A binder for this site on 5-carboxymethyl-2-hydroxymuconate isomerase has a mixed surface to cover. Greasy side chains and stretches of helix and loop backbone lie among acids and arginines, so shielding the nonpolar parts risks taking water away from their polar neighbors. The binder here is a nanobody, numbered sequentially along its chain. All structures and outcomes are computed, with predictions rather than experiments judging each edit.

Target sequence: MPHLSLEYSANLRGKVDFTELCLKLRDAVLGTGLFEIGAIRVRAFEASAWAVADALPENGFVDMSFRIGKGRSQEEKKRAGEAIFSTATNAMSRLLETQNFALSLEIREIESTLSWKKNAMHDRLRKQ

Starting nanobody: QVQLVETGGGLVQPGGSLKLSCAASGSIFKIFLMGWYRQAPGKQRELVATMSNDGFSFSEDSVKGRFTISRDNAKNTVYLQMNSLKPEDTAVYYCNAYALGRYLKQYWGQGTQVTVSS

In the starting model, the nanobody's CDR1 and CDR3 loops meet around the target's L30, CDR2 reaches toward its G33, L34 and R79, and the framework touches its E36 and C-terminal tail. Each trial edits the best design so far and is compared with it.

The first trial pairs F32Q with L33F in CDR1 and is predicted to bind far worse. Both original side chains rest against the target's L30, and the variant has no reliable docked position. Added polarity at 32 or added bulk at 33 could be responsible.

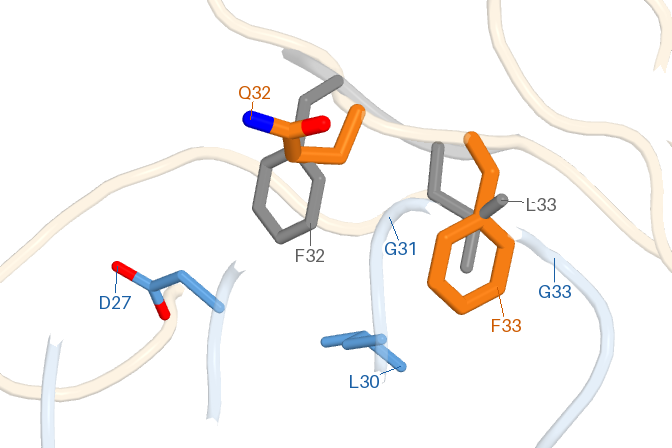
F32Q and L33F near target L30, G31 and G33, with old side chains in gray, new ones in orange and target residues in blue. Dashes in these pictures mark polar contacts in a single prediction; a bond that most other predictions lack is treated as absent in the text.

F56L, in CDR2, is expected to reduce affinity. The phenylalanine lies against the target's R79, while leucine touches R79 and also T32 and L34. The extra neighbors do not compensate, perhaps because a flat ring suits arginine's flat, charged end better.

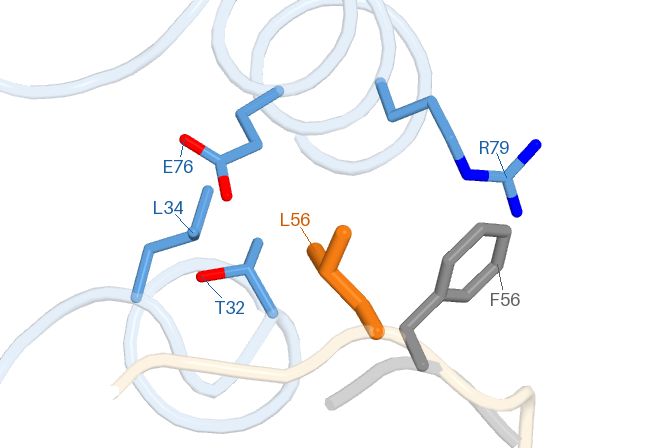
F56L with target T32, L34, E76 and R79.

S52R in CDR2 and G101Y in CDR3 are together predicted to diminish binding sharply. S52 only grazes the target's G31 and R79, and the backbone of G101 hydrogen-bonds to target R26. With much larger residues at both positions, the model cannot place the nanobody reliably, which may reflect crowding or charge repulsion.

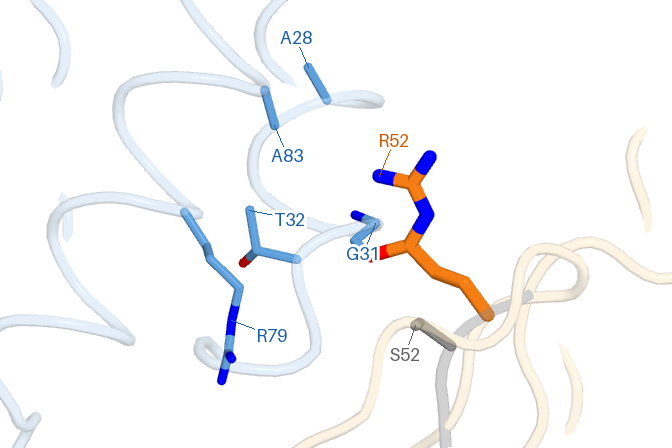
S52R with target G31, T32 and R79.

F56V is predicted to be very harmful. The ring against target R79 is gone, and no dependable complex emerges. Valine is shorter than leucine and probably covers the arginine even less well.

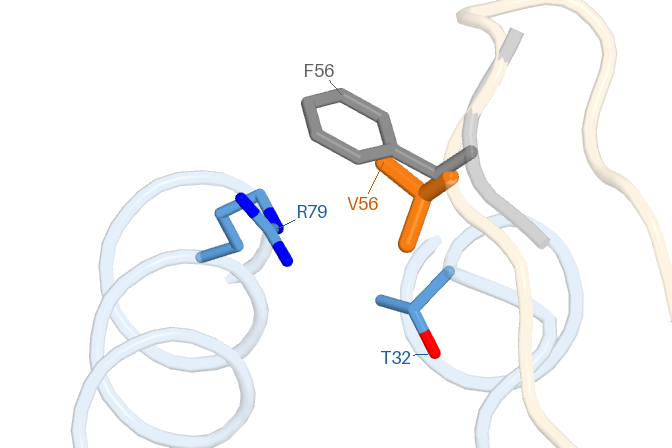
F56V with target T32 and R79.

F58Y, also in CDR2, is expected to enhance affinity. Phenylalanine contacts the target's L34, and tyrosine keeps that contact while adding G33 and E76. A hydroxyl-tipped ring plausibly suits this boundary between a leucine and an acid, although no hydrogen bond from it appears. In the framework, Q44 gains a hydrogen bond to target R126 and L47 meets target E36. Y58 is carried forward.

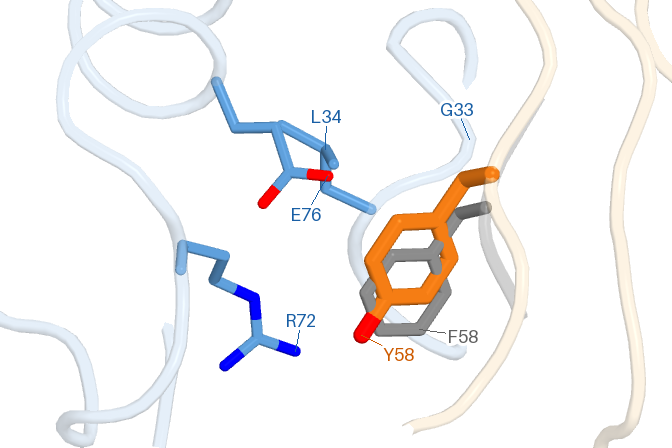
F58Y with target G33, L34, R72 and E76.

Combining F29S in CDR1 with L104V in CDR3 is predicted to boost binding. Position 29 has no lasting target contact in either form. At 104, valine keeps leucine's contact with target I37 and trades L30 for R26, while the nanobody's S52 gains hydrogen bonds to the backbone of target G31 and T32. The credit cannot be divided, and both edits stay.

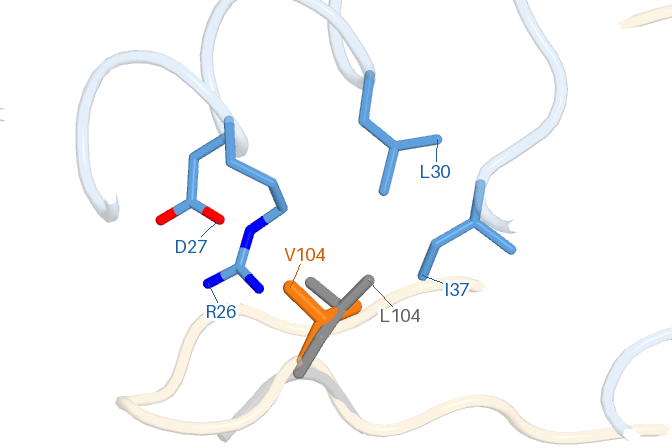
L104V with target R26, D27, L30 and I37.

With T50S in CDR2 and L100F in CDR3, the nanobody is predicted to bind much worse. T50 hydrogen-bonds to the backbone of target G33, and L100 just brushes target D27. Serine keeps a hydroxyl, yet the variant finds no convincing placement. Either the lost methyl group or the new ring could matter.

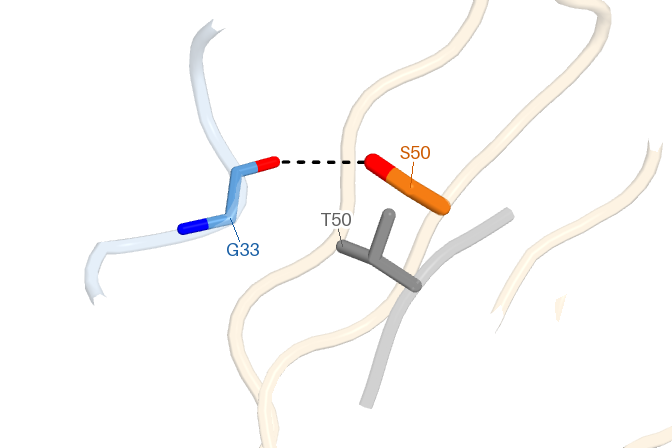
T50S with target G33.

V104E and Q106K, both in CDR3, are expected to reduce affinity greatly. V104 sits against the target's R26 and I37, and Q106 hydrogen-bonds to the backbone of its L125. The model leaves the variant's position uncertain. Glutamate might pair with R26, but it would also bring charge up to a greasy patch, and lysine would sit near the target's positive R126.

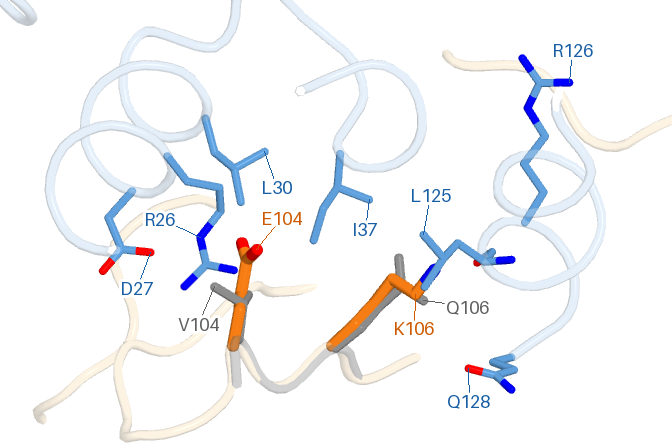
V104E and Q106K, laid onto the earlier design's pose, with target R26, I37, L125 and R126.

F32Y with Y98F adds a hydroxyl in CDR1 and removes one in CDR3, and the pair is predicted to be strongly harmful. Position 32 still touches target L30 and G31, and 98 still touches L30 and I37. The nanobody's S52 loses its hydrogen bonds to target G31, T32 and R79, but the contacts at the edited positions do not explain the drop.

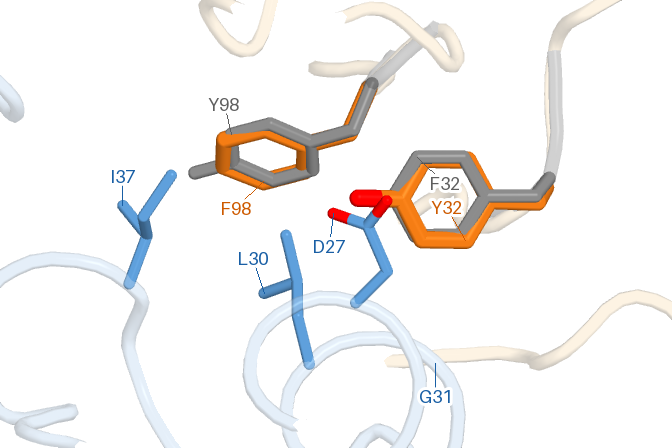
F32Y and Y98F with target L30, G31 and I37.

Y58F together with R102K in CDR3 is predicted to bind worse. The ring at 58 keeps target L34 and E76. R102, however, has a salt bridge to target E20, a contact with L23 and a backbone hydrogen bond to R26, whereas lysine only skims L23 and R26. S52's bonds to the target backbone also go. Since the pair undoes the earlier tyrosine edit, the lysine's share is unclear.

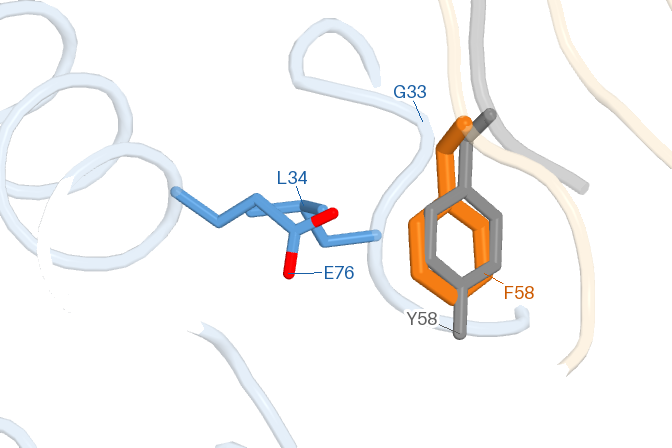
Y58F with target G33, L34 and E76.

D54K and F56Y, both in CDR2, are predicted to diminish binding. D54 forms a salt bridge with target R79, while lysine, which shares the arginine's charge, makes no lasting contact. Tyrosine at 56 stays on R79 but leaves target L34, and S52's hydrogen bonds disappear. The charge reversal is a plausible cause, though it is not tested alone.

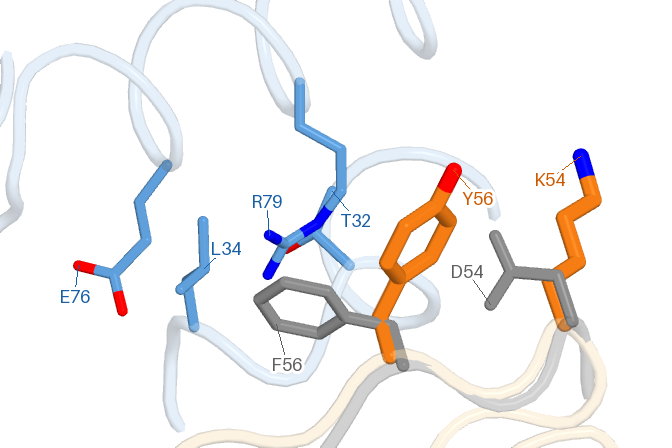
D54K and F56Y with target T32, L34, E76 and R79.

F56V returns on the updated design and is again expected to reduce affinity sharply. This time the complex can be modelled: valine touches target R79 but loses phenylalanine's contact with L34, and S52's hydrogen bonds are absent. Similar outcomes in two backgrounds suggest that this position needs a larger side chain.

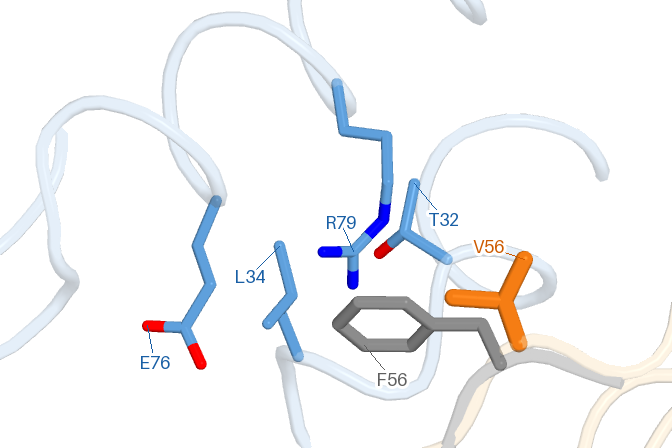
F56V with target T32, L34, E76 and R79.

The combination of L33F and Y98R is predicted to bind far worse. Both original residues help cover the target's L30, with L33 also touching G33 and Y98 touching I37. No trustworthy arrangement is found afterward. Burying arginine there would probably be costly, but L33F, present in an earlier large drop, is also suspect.

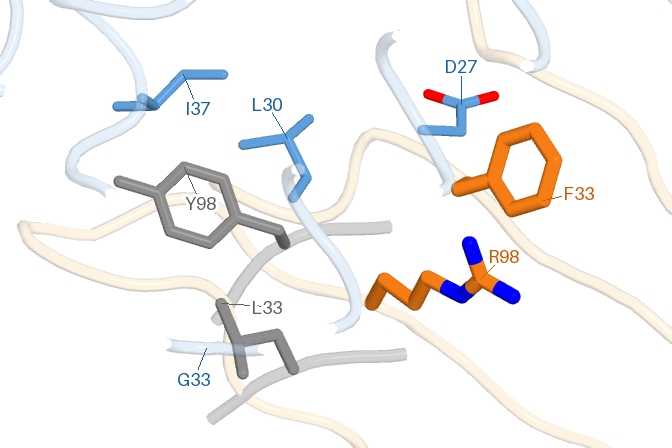
L33F and Y98R with target L30, G33 and I37.

V104S alone is predicted to be very harmful. Serine hydrogen-bonds to the target's R26 and D27 but gives up valine's contact with I37, and S52 loses its bonds to the target backbone. The likely lesson is that new hydrogen bonds to charged groups, which water already serves well, do not replace nonpolar cover here.

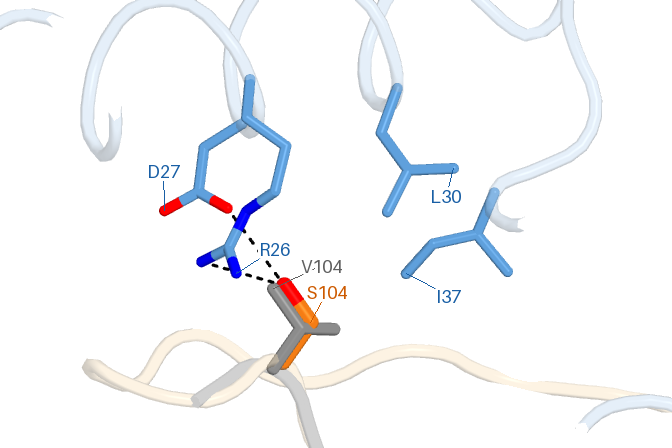
V104S with target R26, D27, L30 and I37.

F32I in CDR1 and S57P in CDR2 are expected to enhance affinity. Isoleucine keeps the ring's contact with target L30 and releases G31. Position 57 stays clear of the target, though proline may stiffen the loop. Either could account for the gain, and both are kept. S52's hydrogen bonds vanish here too, so their loss alone is a weak explanation for earlier setbacks.

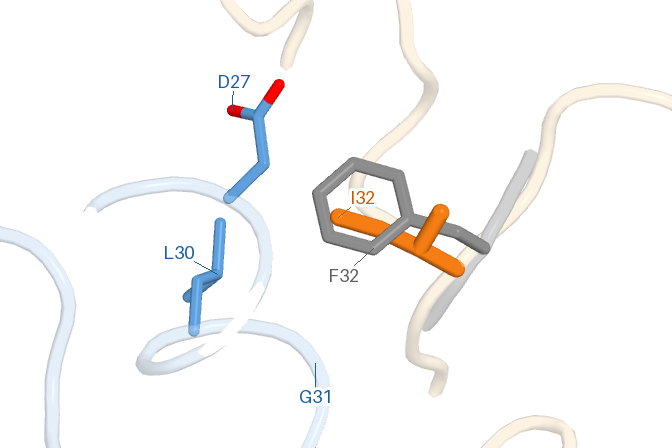
F32I with target D27, L30 and G31.

T50V plus V104I is predicted to bind worse. Valine at 50 matches threonine's shape and still touches target G33, but cannot hydrogen-bond to its backbone. Isoleucine at 104 contacts target L30 and I37, as valine does in the best design so far, but loses R26. Either loss may contribute.

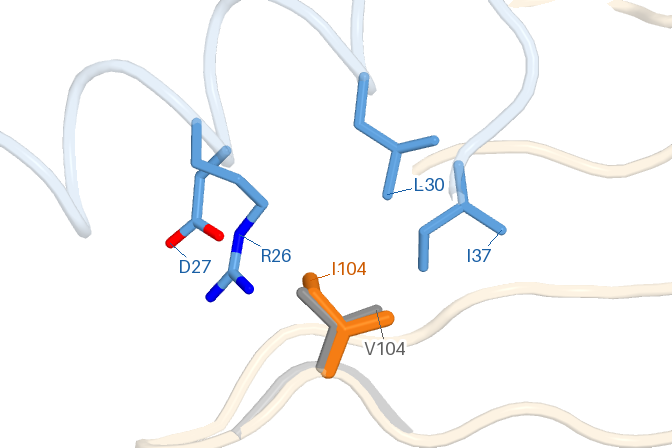
V104I with target R26, D27, L30 and I37.

L100I is predicted to be harmless, leaving binding about the same. Leucine leans on target D27 and isoleucine scarcely reaches it, suggesting that this contact adds little. L100 stays.

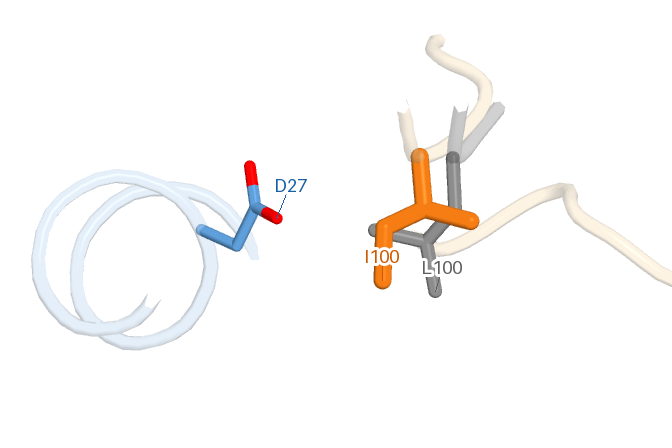
L100I with target D27.

The best design overall carries F29S, F32I, S57P, F58Y and L104V, and is predicted to bind far better than the start, with a confidently modelled interface.

Final nanobody: QVQLVETGGGLVQPGGSLKLSCAASGSISKIILMGWYRQAPGKQRELVATMSNDGFPYSEDSVKGRFTISRDNAKNTVYLQMNSLKPEDTAVYYCNAYALGRYVKQYWGQGTQVTVSS

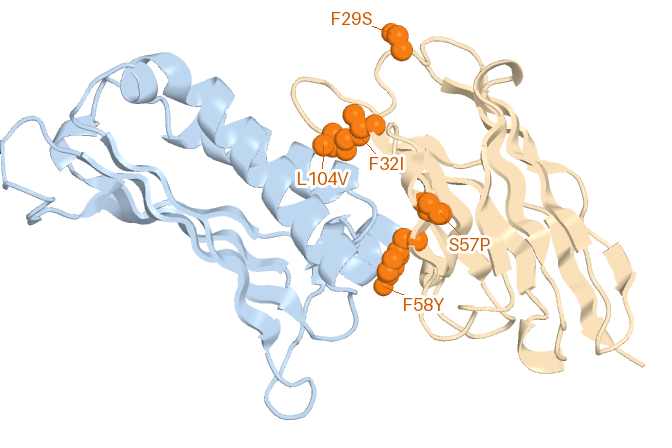
The final complex, with the target in pale blue, the nanobody in pale orange and side chains that differ from the start as orange spheres.

The predictions favor a binder that covers the target's L30 and I37 with mostly nonpolar side chains: isoleucine at 32, tyrosine at 98 and valine at 104, with leucine at 33 beside target G33. In CDR2, they favor phenylalanine at 56 against target R79, tyrosine at 58 between target L34 and E76, and threonine at 50 bonding to the G33 backbone. The nanobody's Y37, Q44, R45, L47, Q106 and W108 complete the interface at target E36 and the tail, although of these only Q106 is ever edited.

The clearest things to avoid are a smaller aliphatic residue at 56 and serine at 104, each predicted to be harmful alone. Paired edits also warn, less firmly, against charge at 98 or 104, a polar group at 32 and more bulk at 33. D54 and R102 are sensible to keep, though their salt bridges are absent from the final model, while position 100 accepts either leucine or isoleucine.